# Minibinder substitutions against an Aphanomyces alkyl transferase

The target was an alkyl transferase from Aphanomyces, possibly a single domain of it.

Target sequence: MSAGVQILTVYAFSTENWKRDAAEVNALMGIFDSFMMDIIPEALARNIRVRVLVSDATHLPQHVQVSIQEIEAATQHCSAFTLNICASYGSRNEITMACRQIAIKVASGELNVDDVTEDIVSQHLLTRNLPDPEVLVRTSGELRVSNFLMYQIAYAELIFVDKLWPALTHDDFIGILAEYNRRQRRFGK

Starting binder and first reference: MRERERRELVREVRRLYLRAVLDTIDWMAEYRRRDPDPRAPVVFVFLGRFDELLERLEAERRRLRRR

The predicted pose of the binder on its target:
Amino acid sequence: MSAGVQILTVYAFSTENWKRDAAEVNALMGIFDSFMMDIIPEALARNIRVRVLVSDATHLPQHVQVSIQEIEAATQHCSAFTLNICASYGSRNEITMACRQIAIKVASGELNVDDVTEDIVSQHLLTRNLPDPEVLVRTSGELRVSNFLMYQIAYAELIFVDKLWPALTHDDFIGILAEYNRRQRRFGK
Amino acid sequence: MRERERRELVREVRRLYLRAVLDTIDWMAEYRRRDPDPRAPVVFVFLGRFDELLERLEAERRRLRRR
Repeated sequence: MSAGVQILTVYAFSTENWKRDAAEVNALMGIFDSFMMDIIPEALARNIRVRVLVSDATHLPQHVQVSIQEIEAATQHCSAFTLNICASYGSRNEITMACRQIAIKVASGELNVDDVTEDIVSQHLLTRNLPDPEVLVRTSGELRVSNFLMYQIAYAELIFVDKLWPALTHDDFIGILAEYNRRQRRFGK
Repeated sequence: MRERERRELVREVRRLYLRAVLDTIDWMAEYRRRDPDPRAPVVFVFLGRFDELLERLEAERRRLRRR
């Protein structure tokens, strides 16, 4: 357990994206594959551990799966910061798979139904062994969480910004932190 | 051409997303160095997907093609 290690979790593409036409899916796979390759040297330079969180791997092309293995292996010893990349991810899908795994364990006797707790559920999510998010920033002006980390963000401060993420400035980021701190002072006194 | 335009958009989304992620990490690290308060946020999630950015850039290019 690394208390105090900073974590950024980002949403690259969802399980819903597999329903798009082949040209769009191929473009998203190319963006993702190239993004993973581009970020390796930057992550190493910053001592960032990169993890790729996949809730549904059944549609991932083999070359993408290889790229995931490569980035995780290349950065697994980094310890200053953790970057989680959610790819082929859907929170409803993640929760469904957790329920399925728990049901199998109960049916086999490995787990007693009376012992299914919030912690047991958390242990079956992709984010097991990670603290829950403290703040979610939703960019682009949308006011919704879009099937992203719905169990994990139960107590996160939700901050909505009416700019595309690449358009955020340092001042915008400082403003996000100021808003978070304002909310914390009200609760913590 | 559609194929050439798509390749250009793919390259742009790739570059912009990478920059956004790295800037955010660098800002988080700077903030932590300046404010070591243990109650300051350590765990962030940013919601902004590749497909959303690709769609917004594609729409912008359509508008510009009108003159």

All structures and effects below were computed, and none was confirmed by experiment.

## The strand and the first helix

The first mutant combined F44L, F46I and D51A. On the binder's strand, F44 had packed against target V135, F173 and L177, and F46 against L8, V137, T139, W165 and L168. Binder D51 had formed a salt bridge with target R20. The takeaway was that predicted binding held steady. Both smaller strand residues touched less of the target but kept their backbone hydrogen bonds, which may have offset the lost packing and salt bridge.

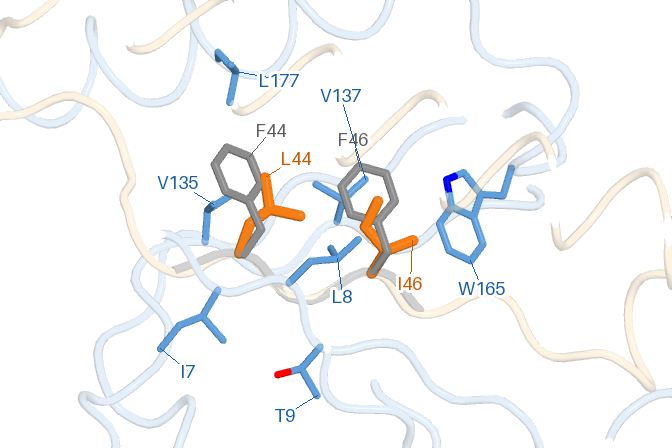
F46I and F44L near target I7, L8, T9, V135, V137 and W165, with old side chains gray, new ones orange and target residues blue. Throughout, dashed lines are the polar contacts of just the one model drawn; some don't hold up in repeat predictions, and the text doesn't count them.

R14N and D26Q altered two first-helix residues that had formed salt bridges with target D38 and R46, respectively. The pair was predicted to be affinity-neutral. N14 hydrogen-bonded to target D38 and the F35 backbone, while Q26 found no lasting partner. Neither charge appeared essential.

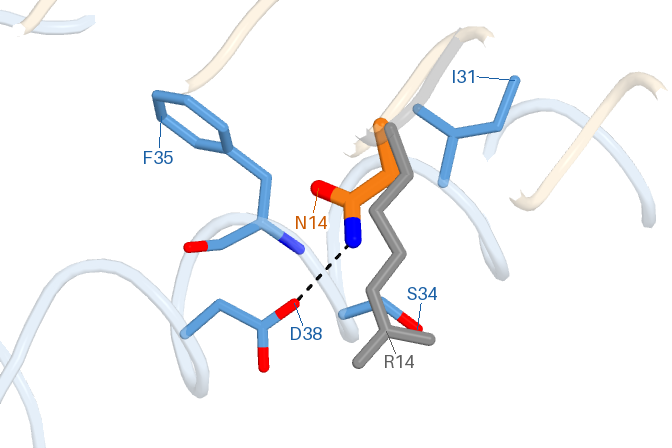
R14N beside target I31, S34, F35 and D38.

Next came R14I, L18M and R49Y. Binder R14 had contacted target S34 and D38, L18 had rested on F35, D38 and I39, and loop residue R49 had lain against Y11, A12 and F13. The modelled complex bound less tightly than the reference. M18 kept leucine's partners, but I14 lost the salt bridge and Y49 only grazed target W165. Lost polarity at 14 or lost loop packing could have been responsible.

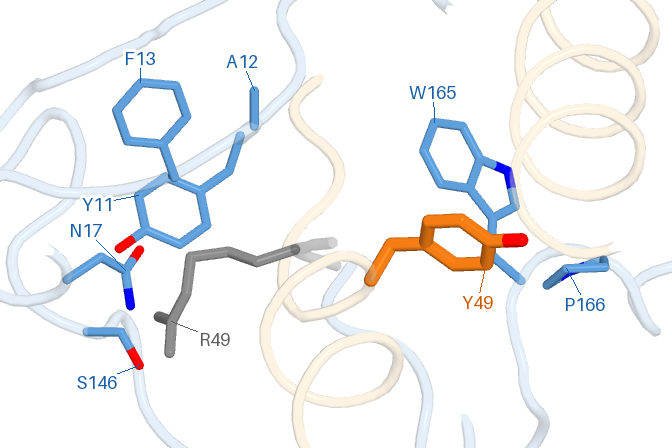
R49Y with target Y11, A12, F13 and W165.

R6N, R14M and R49E replaced three binder arginines. R6 had only brushed target A23 and A27, R14 had paired with D38, and R49 had packed on Y11 through F13. With these substitutions, the binder was predicted to be a looser partner. N6 made no stable contact, M14 lay on target I31 and F35, and E49 turned toward T139, L164 and W165. Binder F50 lost its backbone bond to target A12, suggesting a displaced loop, though no single substitution could be blamed.

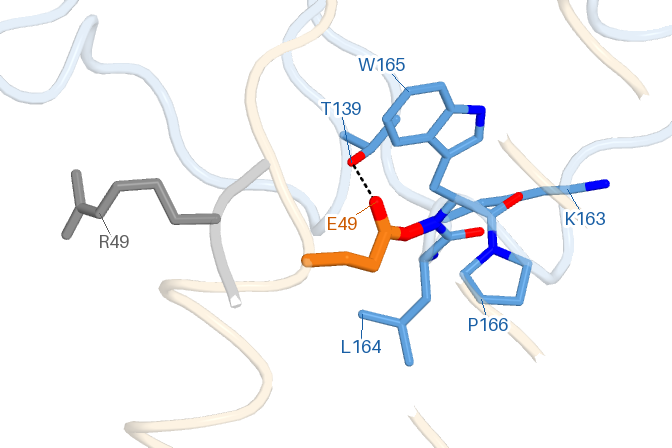
R49E near target T139, L164, W165 and P166, with the old binder overlaid on the new pose.

## Helix faces and the strand's surroundings

L18M was paired with E55Q. Binder L18 had touched target F35, D38 and I39, and E55, in the second helix, had formed a salt bridge with target R20. Predicted binding was on par with the reference. Methionine covered the same patch, and Q55 hardly reached R20. L18M was therefore an unlikely cause of the earlier decline.

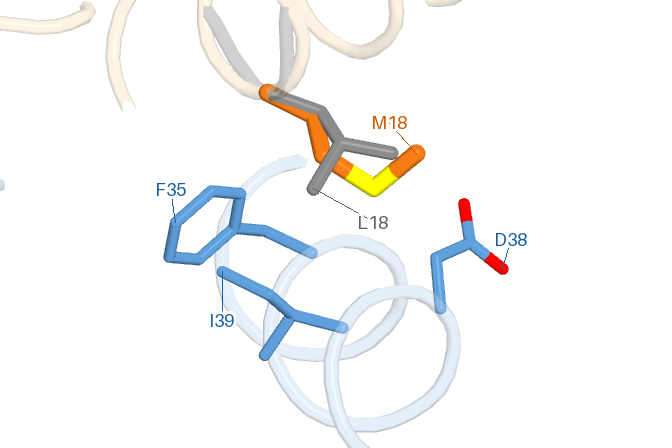
L18M against target F35, D38 and I39.

L18H, I25F and P41Q followed. Binder L18 had met target F35, D38 and I39, I25 had sat among L8, I48 and F81, and loop residue P41 had touched Y180. Binding deteriorated in the prediction. H18 lost target F35 and Q41 lost Y180, while F25 additionally reached T82 and L83. Binder Y17 and M28 each lost a hydrogen bond, so the larger ring may have shifted the helix, although the two polar replacements were also suspects.

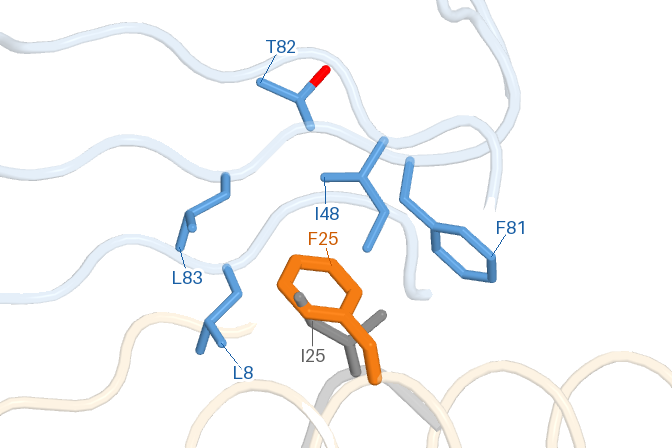
I25F among target L8, I48, F81, T82 and L83.

The next mutant carried V45I, L47V and E55A. Binder V45 had packed on target T9, P133, L136, F148 and L149, L47 on Y11, R138, V145 and F148, and E55 had paired with R20. The computed effect was affinity-neutral. A55 lost contact, but both strand residues kept their backbone bonds and still touched target F148, probably explaining the tolerance.

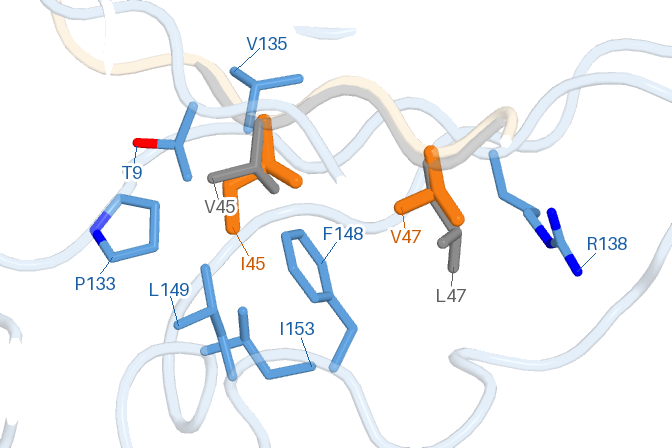
V45I and L47V near target T9, P133, R138, F148 and L149.

R32E, R39K and F44M were made together. Binder R32 had touched target Q6, R39 had skimmed Y180, and F44 had packed on V135, F173 and L177. The complex was predicted to bind about as tightly as the reference. E32 retained target Q6, and the K39 backbone bonded to N181. M44, like leucine earlier, kept V135 and F173, suggesting that a ring was unnecessary there.

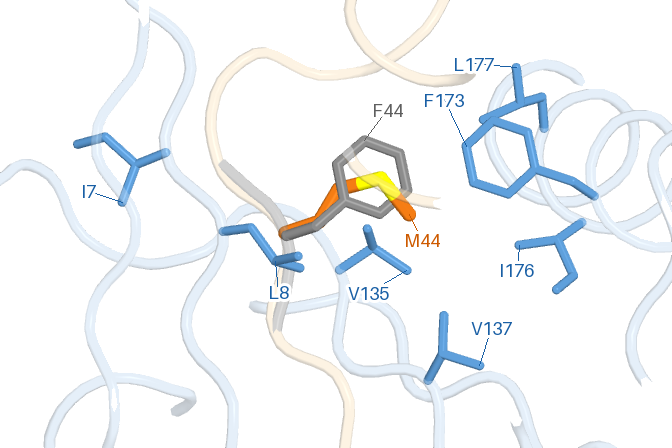
F44M near target V135, F173 and L177.

A20L and R34Y enlarged or reshaped two first-helix residues. Binder A20 had nestled against target W165 and P166, whereas R34 had scarcely reached I174. The target was expected to find this mutant a looser partner. L20 touched only W165, Y34 made no steady contact, and binder T24 lost its hydrogen bond to W165. Leucine was plausibly too bulky for alanine's space, though it was not tried alone.

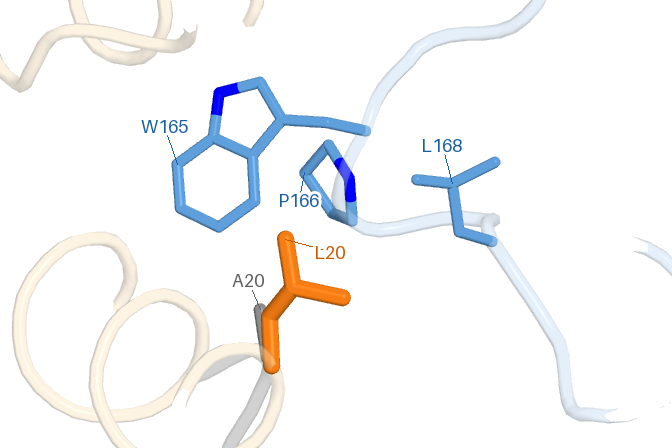
A20L beside target W165, P166 and L168.

## The ends of the strand

V43S was combined with E55D. Binder V43 had packed on target I7, P131 and P133 while its backbone paired with E134 and V135, and E55 had bridged to R20. Predicted binding was superior, and this mutant became the reference. S43 kept the backbone bonds but shed the packing, D55 kept the salt bridge, and binder D51 gained packing on target N17. The shorter acid may have seated the second helix better, but the contacts gave no clear explanation.

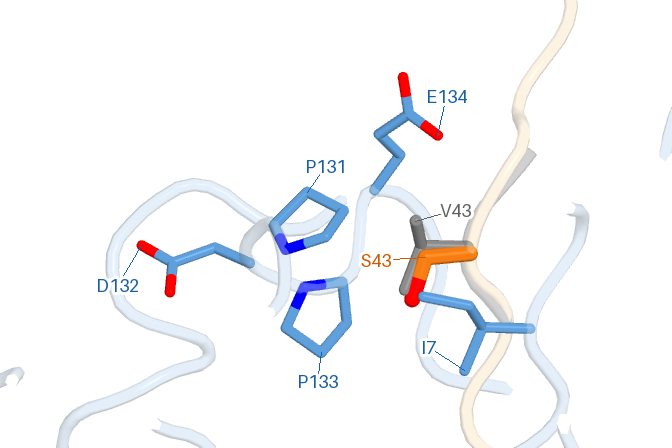
V43S near target I7, P131, P133 and E134.

P41M and S43W came next. In the new reference, binder P41 had touched target E134, V135 and Y180, and S43 had paired with the E134 and V135 backbone. The takeaway was a fall in predicted binding. M41 added target L177, and W43 spread across I7, T9, T127 and L130 through P133, but lost the backbone pairing. Extra packing apparently could not compensate for a disturbed strand or the loss of proline's rigidity.

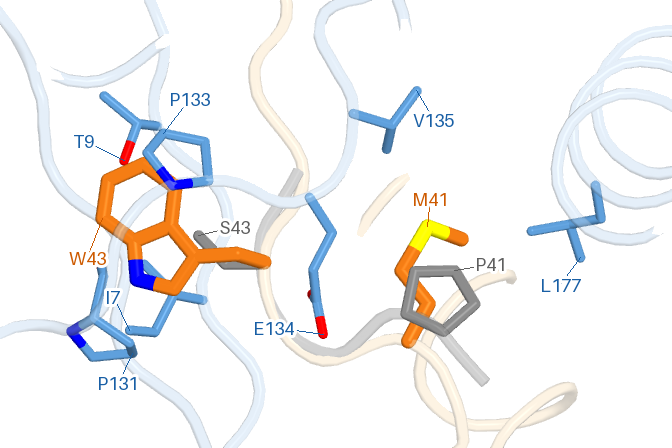
S43W and P41M near target I7, T9, P131, P133, E134 and V135.

L47I, R49K and F50Q changed the strand's far end and the residues beyond it. Binder L47 had contacted target Y11, R138, V145 and F148, R49 had lain along Y11 through F13, and F50 had packed on A12, I31, F32 and F35. The set was modelled as affinity-neutral. I47 exchanged target Y11 for L136, K49 kept only Y11, and Q50 lost both phenylalanines. Preserved backbone bonds at 47 and 50 may have held the segment in place.

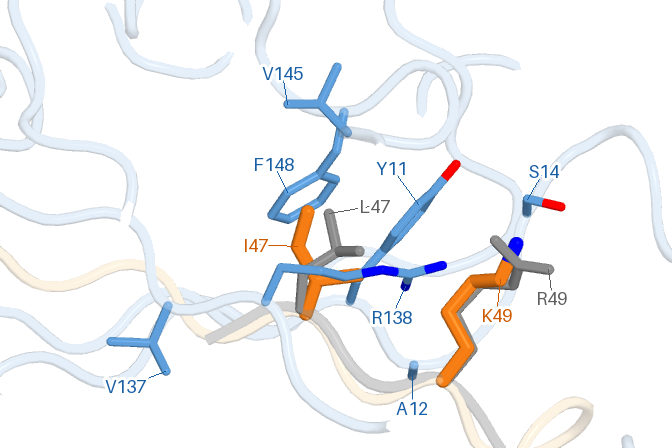
L47I and R49K near target Y11, A12, R138, V145 and F148.

V42R, G48F and L54Y were then introduced. Binder V42 had made backbone bonds to target I7 and E134, G48 had only approached Y11, R138, T139 and W165, and L54 had grazed L28. The modelled complex bound more tightly, making this the reference. R42 kept its bonds and added target G4, V5 and P131, F48 packed on S140, L164, W165 and P166, and Y54 remained peripheral. Covering unused surface at both strand ends probably outweighed binder L47's lost bonds to target T139, although no substitution was isolated.

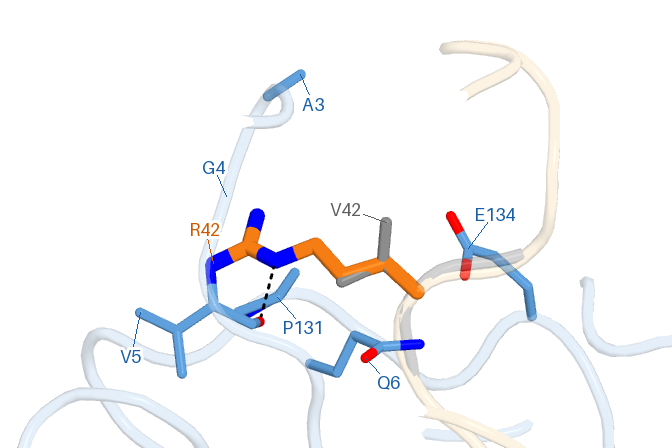
V42R near target G4, V5, Q6, P131 and E134.

## Strand side chains and polar neighbours

The following mutant held R14S, L47N and R49T. Binder R14 had paired with target D38, L47 had packed on Y11, R138, V145 and F148, and R49 had touched Y11 and F13, near the like-charged R138. The binder was predicted to remain an essentially unchanged partner. S14 bonded to target S34 and the F35 backbone, N47 bonded to the V145 backbone, and T49 retained Y11. New hydrogen bonds and reduced repulsion may have balanced the losses.

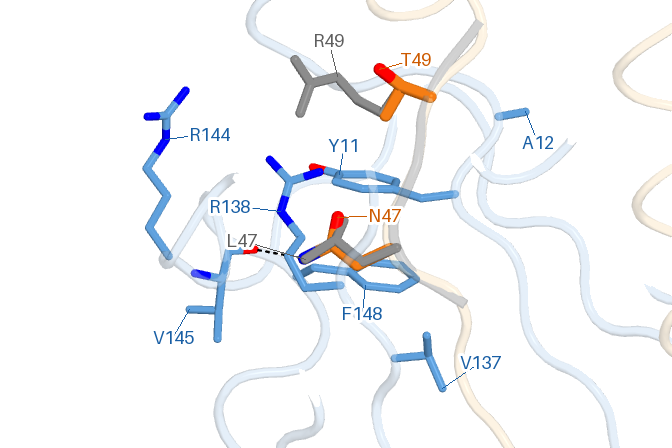
L47N and R49T near target Y11, V137, R138, V145 and F148.

V45A, F46V and D51A shortened three side chains. Binder V45 had touched target P133, L136, F148 and L149, F46 had touched L8, V137 and W165, and D51 had engaged N17, R20 and L28. Computed binding was on par with the reference. A45 lost target L149, V46 packed only on W165, and A51 only on L28. Backbone pairing at 45 and 46 survived and was presumably enough.

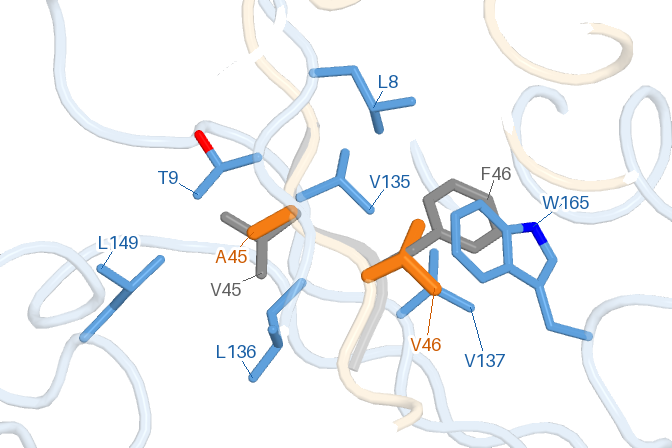
V45A and F46V near target L8, L136, V137, L149 and W165.

R14S was next paired with the reversion S43V. Binder R14 had contacted target S34 and D38, and S43 had touched I7 and bonded to E134. Predicted binding held steady. S14 again found hydrogen bonds, and V43 regained target P131 and P133 while binder R42 lost V5 and P131. Serine at 43 thus seemed dispensable in this background.

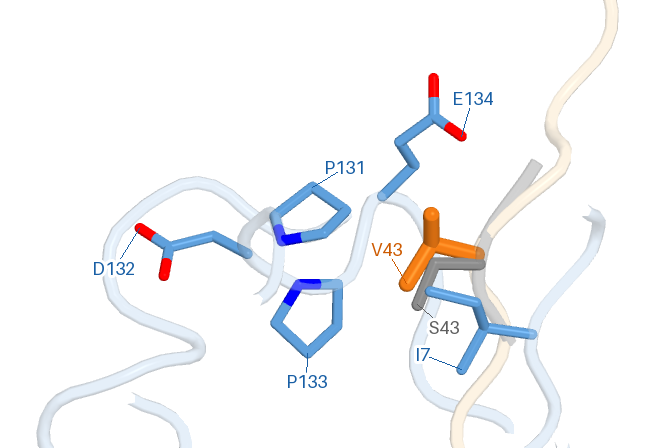
S43V near target I7, P131, P133 and E134.

V45A and F46V were also made with D51 left intact. Binder V45 had packed around target L136, F148 and L149, and F46 on L8, V137 and W165. The pair was predicted to be affinity-neutral. Packing again shrank while backbone bonds persisted, suggesting that D51A had not masked a substantial effect.

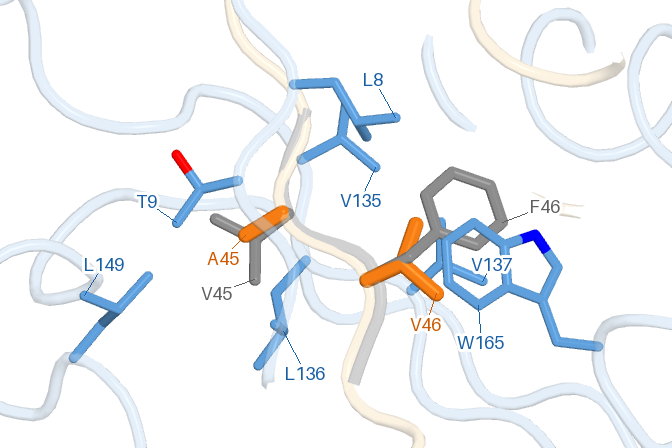
V45A and F46V with target L8, T9, V135, L136, V137 and W165.

## The interface as a whole

The best design carried V42R, V43S, G48F, L54Y and E55D, and was predicted to bind better than the start, with a confidently modelled interface.

Final binder: MRERERRELVREVRRLYLRAVLDTIDWMAEYRRRDPDPRAPRSFVFLFRFDELYDRLEAERRRLRRR

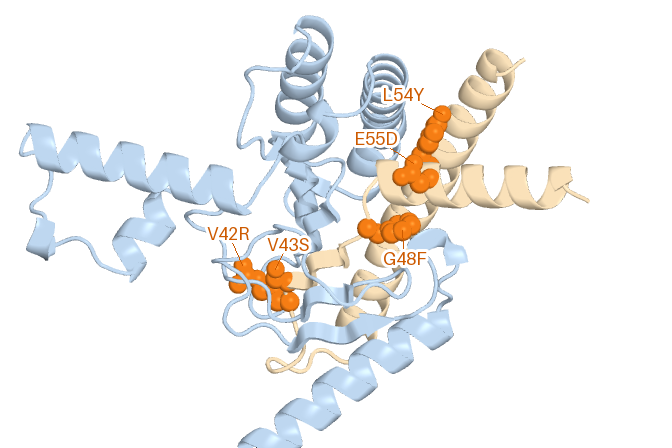
The final complex, with the target pale blue, the binder pale orange and side chains differing from the start as orange spheres.

The predictions favored a binder whose residues 42 to 47 paired through their backbone with target I7, T9, E134, V135 and V137. Side chains mattered less there: 44 to 46 accepted various hydrophobic residues, and 47 even took asparagine. The best design flanked this strand with a long side chain at 42 and an aromatic at 48 against target W165 and P166.

On the first helix, the predictions favored keeping alanine at 20, leucine or methionine at 18, isoleucine at 25 and a polar residue at 14. Arginine, lysine or threonine at 49 maintained contact with target Y11, and aspartate at 55 paired with target R20, although individual salt bridges seemed expendable.

The changes to avoid, each seen only in combination, were added bulk at 20 or 25, tryptophan at 43, histidine at 18, hydrophobic residues at 14, tyrosine or glutamate at 49, and replacement of binder P41.